Mutations at the interface between an antibody Fv and a Barwin domain-containing protein

The starting design was an antibody Fv that sat with both chains against a loop-rich surface of a Barwin domain-containing protein from Sordariomycetes. All structures and binding outcomes described here were computed predictions, and none was measured experimentally.

The target sequence, possibly one domain of the protein, was: MFSKTIVLAAVAAFTTSVVAKTGDMTFFTPGLGACGGTDNEGSAVVALNPVDYAGGANCGRWITIQGNGHQTAARVVDLCPGCSDGDIDVSPAIFDDIAPLDVGRTQVNWFFQ

The starting design, numbered sequentially along each chain, was: VH: EVQLVESGGGLIQPGGSLRLSCAASGLTFSKNFMHWVRQAPGKGLEWVSVLPSPDVTNYADSVKGRFTISRNNSKNTLYLQMNSLRAEDTAIYYCARDYHRNLDSWGQGTLVTVSS VL: DIQMTQSPSSVSASVGDRVTITCRASQGIRNFLAWYQQKPGKAPQLLIYASYLLQSGVPPRFSGSGSGTDFTLTITSLQPEDFASYYCQQYYSLFPFTFGGGTKVEIK

Predicted structure:
């Protein structure tokens, strides 16, 4: 008489919530950043407001930026000391993905990847 | 340490031209927005121009069409070409570094006097 | 352009006094306001950015406050080296930046 043992593997479904932030996006010319690396105006990079910079804890992380019907991504490399909570300051290349540079400042949604 | 040194000021007659220079050490101009700000004798500060990138420059209405901001990255030098000068352009001209929207480094200024 | 109205235009004060300077923007600029100090014959120096954050090396007797349209700079115990002109500047609009008219702090 054969004993049938059924092993049920529990599959835990993990849901992750993306916390989107809304703020103004401006642009700057990257150079030596607060995260210690060097970048330029063609790099896909962002400087974060002090709250989201979190003392460098988010250095090297990527964000997704959405605005004006466009989407792009940038790597955290710098601190924007004069930015307010939720605001970001990006390379010209990243700004231009969202809006023309002569706009100067535009509202975006963004989140850490 | 950032140091900015302006030069090229002087006395010029109305309608004349001058080119101001700003030499930097401790920063690379191609890595920063740069501004010109002026101050007429006994008056306040007036923003003149910004150079964020080669394709995006901006000017105060009072100088638009007469002044041109530019840079030479190999010489690490910022320029302000001033044409069709008027008496009201008489001022000390400062160059300043923009670090994430804050003018955190200024040169000593150079005096431009436009007078007959 | 965003107009910046600064008052008073001058103030006479003594060493040890508390001095308050105000700045009003013609439209909301959030906290995108900087303060500069300019000593006679010298270039301006950044004191405060984001309305209330002190630039590195600025003494704690300087403080800023405000958001939206109304901002203040306070010196809580005036020192001899504080006799200078002070300018507010908005950086909400990059094109152009605009300055207040300035406040001259003079020895009484």
């Amino acid at each position: 008489m054969f004993s049938k043992t059924i092993v049920l593997a529990a599959v835990a479904a993990f849901t992750t919530s993306v916390v989107a932030k809304t703020g103004d996006m401006t642009f700057f010319t990257p150079g030596l950043g607060a995260c210690g690396g060097t970048d330029n105006e063609g790099s896909a990079v962002v400087a974060l407001n002090p709250v989201d910079y979190a003392g460098g804890a988010n250095c090297g992380r990527w964000i997704t930026i959405q605005g004006n019907g466009h989407q792009t991504a940038a790597r955290v490399v710098d601190l924007c000391p004069g930015c307010s909570d939720g605001d970001i300051d990006v390379s010209p290349a990243i700004f231009d993905d969202i809006a023309p540079l002569d706009v100067g400042r535009t509202q975006v949604n963004w989140f850490f990847q | 340490e950032v140091q900015l040194v302006e030069s090229g000021g002087g006395l010029i007659q109305p309608g004349g031209s001058l080119r101001l220079s700003c030499a930097a050490s401790g920063l690379t101009f191609s890595k920063n927005f740069m501004h010109w700000v002026r101050q007429a004798p006994g008056k306040g500060l007036e923003w003149v121009s910004v150079l964020p990138s080669p394709d995006v420059t901006n000017y105060a209405d009072s100088v638009k069409g007469r002044f041109t901001i530019s840079r030479n990255n190999s010489k690490n030098t910022l320029y302000l070409q001033m044409n069709s000068l008027r008496a009201e352009d008489t001022a000390i001209y400062y160059c300043a570094r923009d670090y994430h929207r804050n003018l955190d480094s200024w040169g000593q200024g150079t005096l431009v006097t436009v007078s007959s | 352009d965003i107009q910046m109205t600064q008052s008073p235009s001058s103030v006479s004060a003594s060493v040890g006094d508390r001095v308050t300077i105000t700045c009003r923007a013609s439209q909301g600029i959030r906290n995108f306001l900087a303060w500069y100090q300019q000593k006679p014959g010298k270039a301006p120096q950044l004191l405060i950015y984001a309305s209330y954050l002190l630039q590195s090396g600025v003494p704690p007797r300087f403080s800023g406050s405000g958001s939206g349209t109304d901002f203040t700079l306070t010196i809580t115990s005036l020192q001899p080296e504080d006799f200078a002109s002070y300018y507010c500047q908005q950086y909400y609009s990059l094109f152009p930046f605009t300055f207040g008219g300035g406040t001259k702090v003079e020895i009484k």

Heavy-chain Phe33, Pro52 and Val56 lay across a largely nonpolar patch formed by target Phe27, Phe28, Thr29 and Leu101. Heavy-chain Tyr99, His100 and Arg101 together engaged target Asp78 to Pro81 and Asp89. Light-chain Arg30 formed salt bridges with target Asp24 and Asp87, while aromatic light-chain residues gathered around target Pro81, Gly82, Ser84 and Arg105. Each trial was built on and compared with the best design so far, called the reference.

Trial 1 combined heavy-chain S30L and V56M with light-chain F32Y, and predicted affinity rose. Light-chain Tyr32 kept the phenylalanine's packing against target Ser84 and Arg105, added Cys83, and hydrogen-bonded to Asp87 and the Ser84 backbone. The longer heavy-chain Met56 reached target Phe27 and Asp102 as well as Leu101, whereas heavy-chain Leu30 lost the serine's faint contacts. The tyrosine and methionine were plausible contributors, though neither was isolated. All three mutations were carried forward.

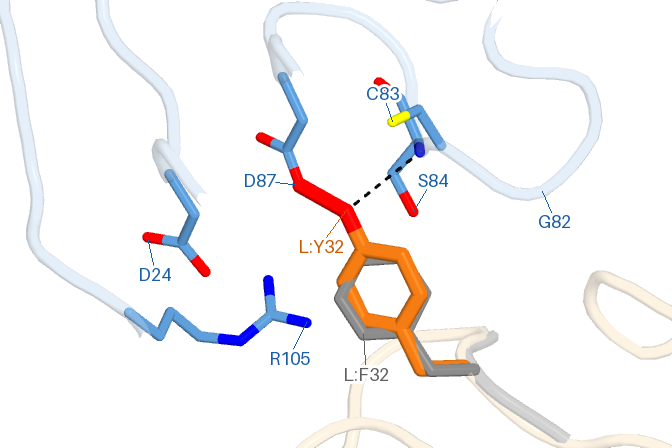
Light-chain F32Y near target Cys83, Ser84, Asp87 and Arg105, with the old side chain gray, the new one orange and target residues blue. These views use one predicted model apiece and draw its polar contacts as dashes; the text follows the consensus of the predictions, so the two can differ.

Trial 2, comprising heavy-chain F33L and light-chain L53D and Y92V, scored below the reference. Heavy-chain Phe33 had covered target Phe27, Phe28 and Thr29, but leucine only grazed Phe27 and Thr29. Light-chain position 53 remained marginal, and light-chain Val92 preserved the contacts with target Arg105. Lost aromatic packing was therefore the most visible candidate cause.

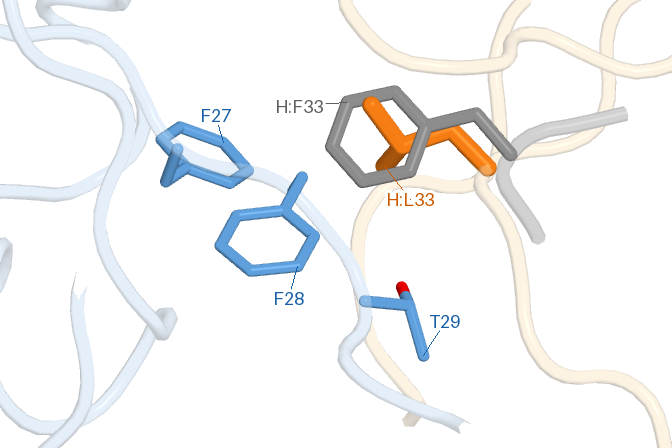
Heavy-chain F33L beside target Phe27, Phe28 and Thr29.

In trial 3, heavy-chain M56V and N102D with light-chain Y32F made predicted binding much weaker. No reliable pose emerged, so the new contacts were unknown. The two reversions removed side chains that had broadened the interface, and heavy-chain Asp102 replaced an asparagine that had skimmed target Gly82. Its negative charge may have suited this aspartate-rich surface poorly.

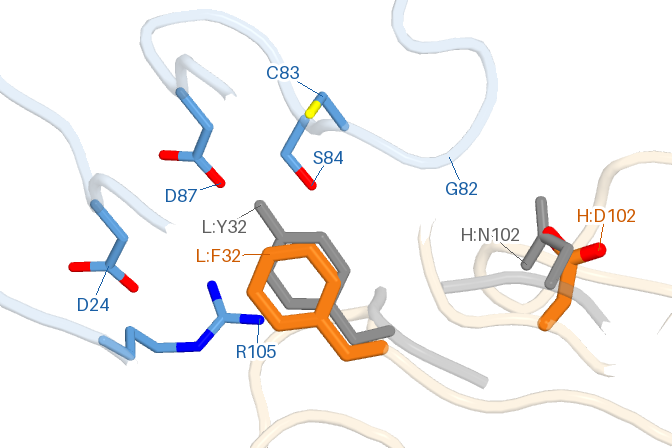
Light-chain Y32F and heavy-chain N102D with target Gly82, Ser84, Asp87 and Arg105.

Trial 4 introduced heavy-chain P54F, M56I and H100Q, and predicted affinity fell sharply. The variant could not be placed with confidence. Heavy-chain His100 had nestled against target Phe28, Cys80 and Pro81 while hydrogen-bonding to Asp78, Asp89 and the Leu79 backbone. Glutamine probably could not reproduce this combination of ring packing and polar contacts, although the other mutations may have contributed.

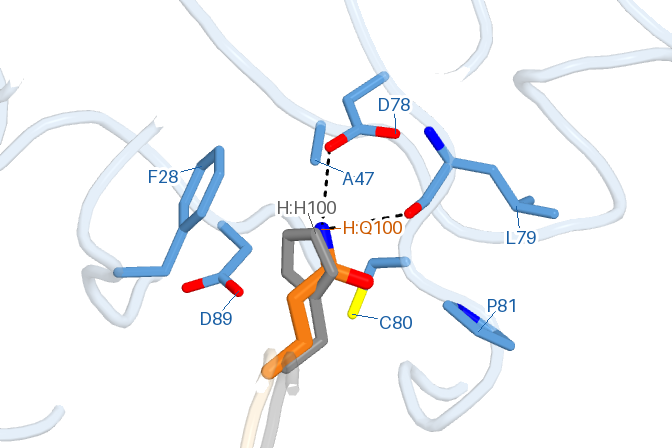
Heavy-chain H100Q among target Phe28, Asp78, Leu79, Cys80, Pro81 and Asp89.

Heavy-chain P54T, alone in trial 5, was predicted to be harmful. The proline had only brushed target Glu41, and threonine made no lasting contact. Elsewhere, light-chain Leu94 replaced light-chain Phe95 against target Gly104. These contacts explained little, though proline's rigidity may have helped shape the loop.

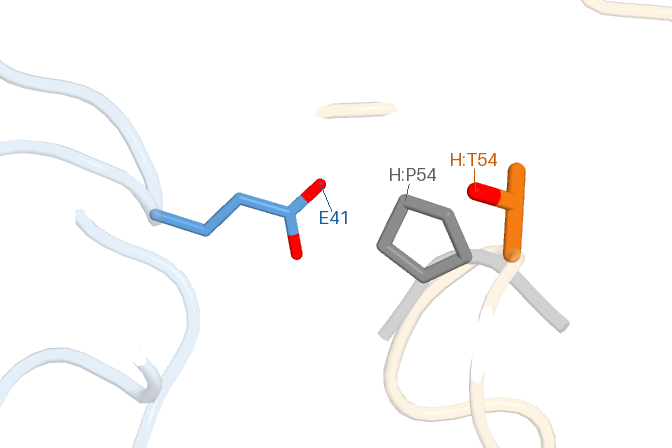
Heavy-chain P54T near target Glu41.

Trial 6 paired heavy-chain Y99M with light-chain Y32G and scored far below the reference. Its pose was uncertain. Heavy-chain Tyr99 had hydrogen-bonded to target Asp78 and rested on Pro81, while light-chain Tyr32 had engaged target Cys83, Ser84, Asp87 and Arg105. Removing both rings and their hydroxyls presumably undermined two parts of the interface at once.

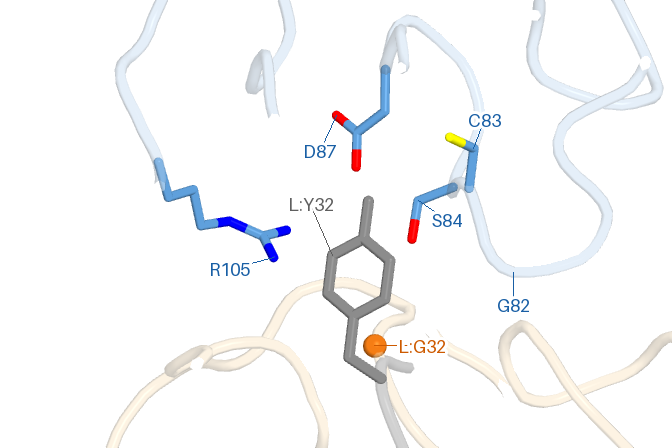
Light-chain Y32G with target Cys83, Ser84, Asp87 and Arg105.

With light-chain N31H in trial 7, the design was expected to be a weaker binder. The asparagine's hydrogen bond to target Ser84 gave way to a glancing contact, and light-chain Phe95 lost its packing against target Gly104. The compact amide apparently fitted the serine better than the bulkier ring did.

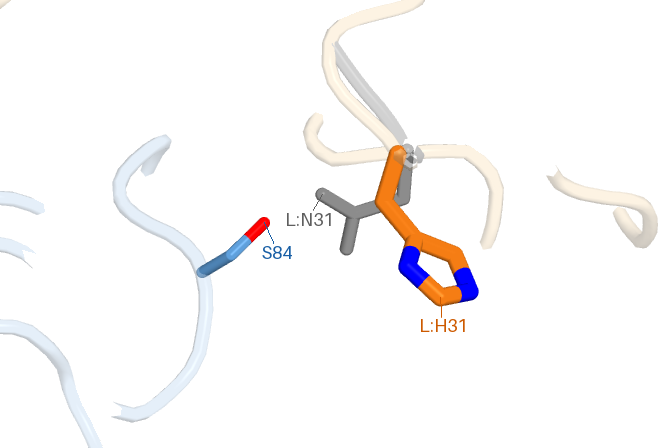
Light-chain N31H beside target Ser84.

Light-chain Y32N, in trial 8, was predicted to be harmless, scoring about level with the reference, and was not adopted. Asparagine gave up the tyrosine's packing and its bond to target Asp87 but still hydrogen-bonded to Ser84. The backbone bond from light-chain Tyr91 to target Arg105 also disappeared. This tolerance suggested that a polar link to target Ser84 could suffice here without a ring.

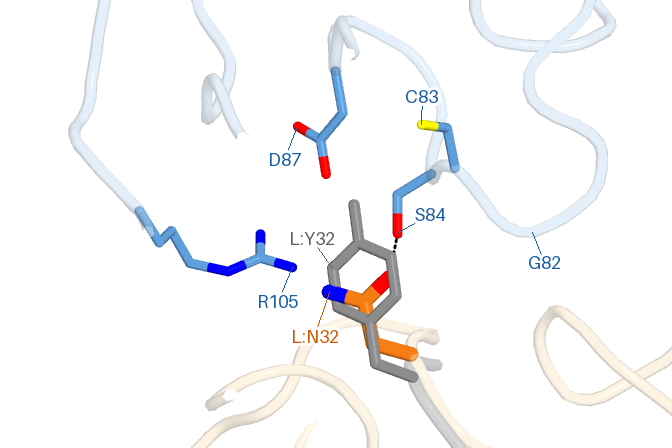
Light-chain Y32N with target Cys83, Ser84, Asp87 and Arg105.

Trial 9 joined heavy-chain M56V to light-chain N31F, and predicted binding was far weaker. No dependable pose was obtained. Valine lacked the methionine's reach toward target Phe27 and Asp102, and a phenylalanine side chain could not replace the asparagine's hydrogen bond to target Ser84. Either loss may have mattered.

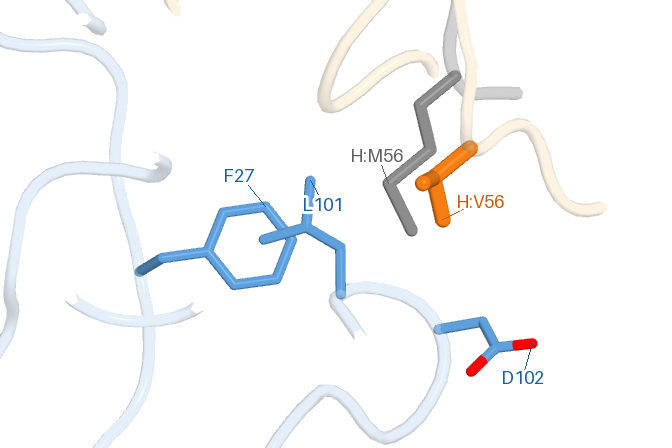
Heavy-chain M56V near target Phe27, Leu101 and Asp102.

In trial 10, heavy-chain Y99F lowered predicted affinity. The ring still lay against target Pro81, but the hydrogen bond to Asp78 was gone. Since only a hydroxyl had been removed, its bond to the carboxylate was probably useful.

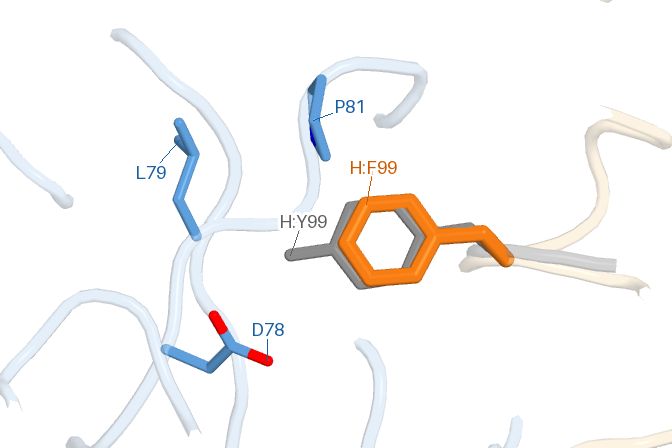
Heavy-chain Y99F beside target Asp78, Leu79 and Pro81.

Trial 11 brought together heavy-chain F33N, P54F and M56I and scored below the reference. Heavy-chain Phe54 gained packing against target Phe27 and Pro92, but heavy-chain Asn33 exchanged the aromatic contacts for a hydrogen bond to target Thr29, and heavy-chain Ile56 retained only target Leu101. Contacts also shifted elsewhere in both chains. The gains seemingly did not offset the lost packing.

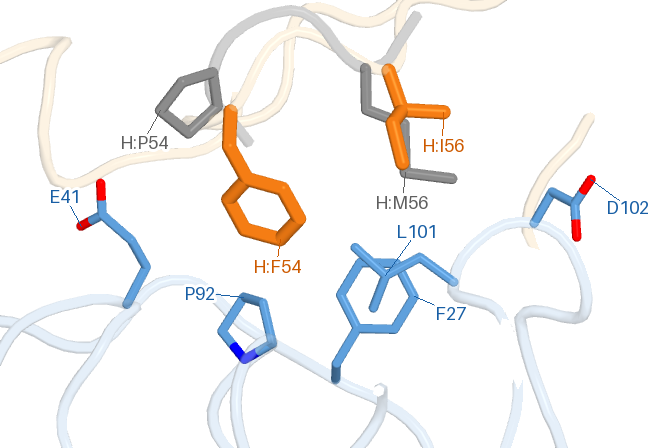
Heavy-chain P54F and M56I with target Phe27, Glu41, Pro92, Leu101 and Asp102.

Trial 12 paired heavy-chain K31V and N32K, which together were predicted to be helpful. Heavy-chain Val31 lost the lysine's backbone hydrogen bond to target Thr29. However, where asparagine had scarcely met the target, heavy-chain Lys32 lay against target Thr29 and Glu41 and formed a salt bridge with the latter. Moving the positive charge by one position probably brought it within reach of the carboxylate. Both mutations entered the reference.

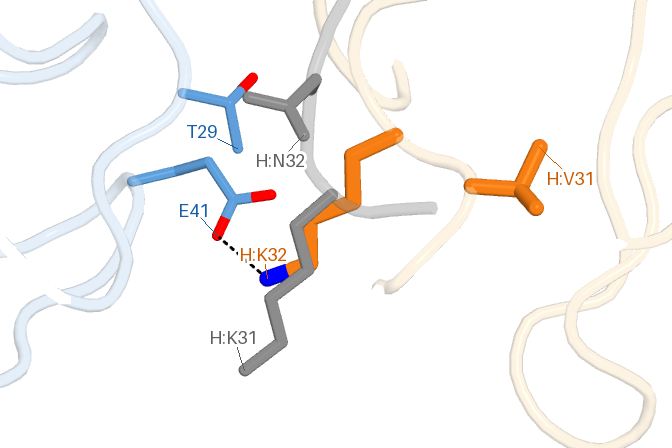
Heavy-chain K31V and N32K near target Thr29 and Glu41, with the old binder superimposed on the new pose.

Light-chain R30Q, in trial 13, caused a large fall in predicted affinity. Arginine had paired with target Asp24 and Asp87, and with neutral glutamine no trustworthy pose was found. This charge pairing therefore appeared to anchor the light chain.

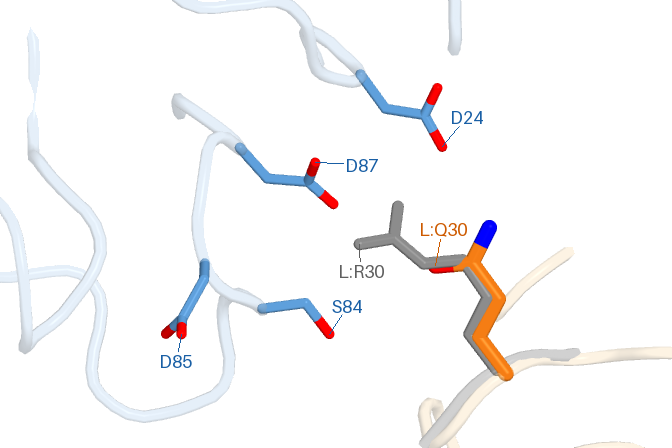
Light-chain R30Q near target Asp24, Ser84, Asp85 and Asp87, with the variant superimposed on the earlier design's pose.

Light-chain Y91Q, in trial 14, made predicted binding much stronger and was carried forward. Tyrosine had made only marginal contact with target Gly82 and Arg105, whereas the glutamine's backbone hydrogen-bonded to Arg105. Light-chain Ala50 also settled against target Gly82, and heavy-chain Ser53 against target Pro92. Tyrosine had made the same backbone bond in the starting design, so the benefit may have been indirect, with a slimmer side chain letting both chains sit more closely.

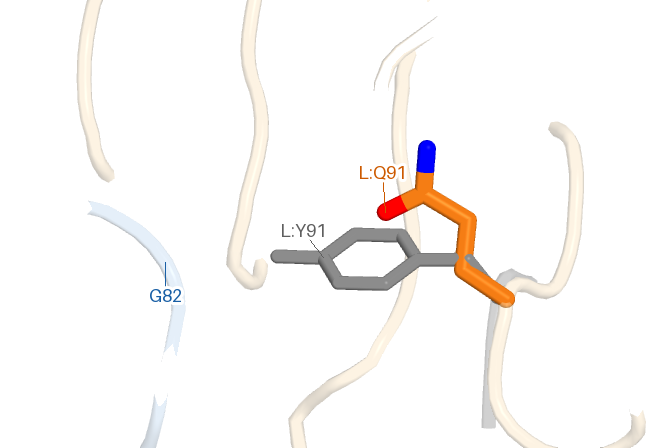
Light-chain Y91Q beside target Gly82.

Trial 15 combined heavy-chain F33K with light-chain Y92F and L94I, giving a design expected to be a much weaker binder. Heavy-chain Lys33 hydrogen-bonded to the backbone of target Phe27 but lost the packing across Phe27, Phe28 and Thr29. Light-chain Phe92 kept the contacts with target Arg105, and light-chain position 94 stayed disengaged. Loss of the heavy-chain ring was again the likeliest cause, although it was never tested alone.

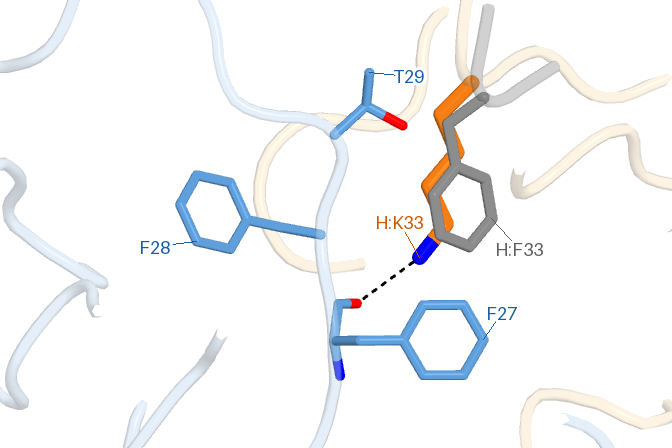
Heavy-chain F33K beside target Phe27, Phe28 and Thr29.

The best design was that of trial 14, which scored far above the start and had a confidently predicted interface. It carried heavy-chain S30L, K31V, N32K and V56M and light-chain F32Y and Y91Q.

Its sequence was: VH: EVQLVESGGGLIQPGGSLRLSCAASGLTFLVKFMHWVRQAPGKGLEWVSVLPSPDMTNYADSVKGRFTISRNNSKNTLYLQMNSLRAEDTAIYYCARDYHRNLDSWGQGTLVTVSS VL: DIQMTQSPSSVSASVGDRVTITCRASQGIRNYLAWYQQKPGKAPQLLIYASYLLQSGVPPRFSGSGSGTDFTLTITSLQPEDFASYYCQQQYSLFPFTFGGGTKVEIK

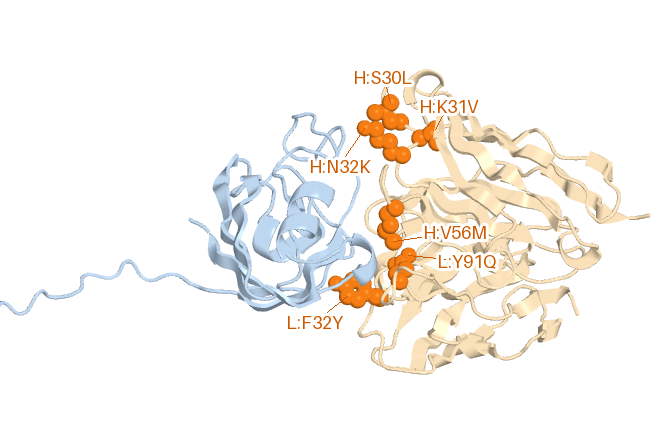
The whole final complex, with the target pale blue, the binder pale orange and side chains that differ from the start as orange spheres.

Overall, the predictions favored positive charges facing the target's acids, most clearly light-chain Arg30 at target Asp24 and Asp87, and probably heavy-chain Lys32 at target Glu41. Combined mutations pointed to an aromatic ring at heavy-chain position 33 and a long nonpolar side chain at heavy-chain position 56 for the target's Phe27 and Leu101 patch, and to heavy-chain His100 between target Asp78 and Asp89. Hydrogen-bonding side chains were preferred around target Ser84, namely light-chain Asn31 and either tyrosine or asparagine at light-chain position 32. Single mutations also favored light-chain Gln91 over tyrosine, heavy-chain Pro54 over threonine and heavy-chain Tyr99 over phenylalanine, although the last two were not among the final design's main contacts. The changes to avoid, by these predictions, were neutralizing light-chain Arg30, putting a ring at light-chain position 31, and trading the packing over target Phe27 and Phe28 for an isolated polar contact.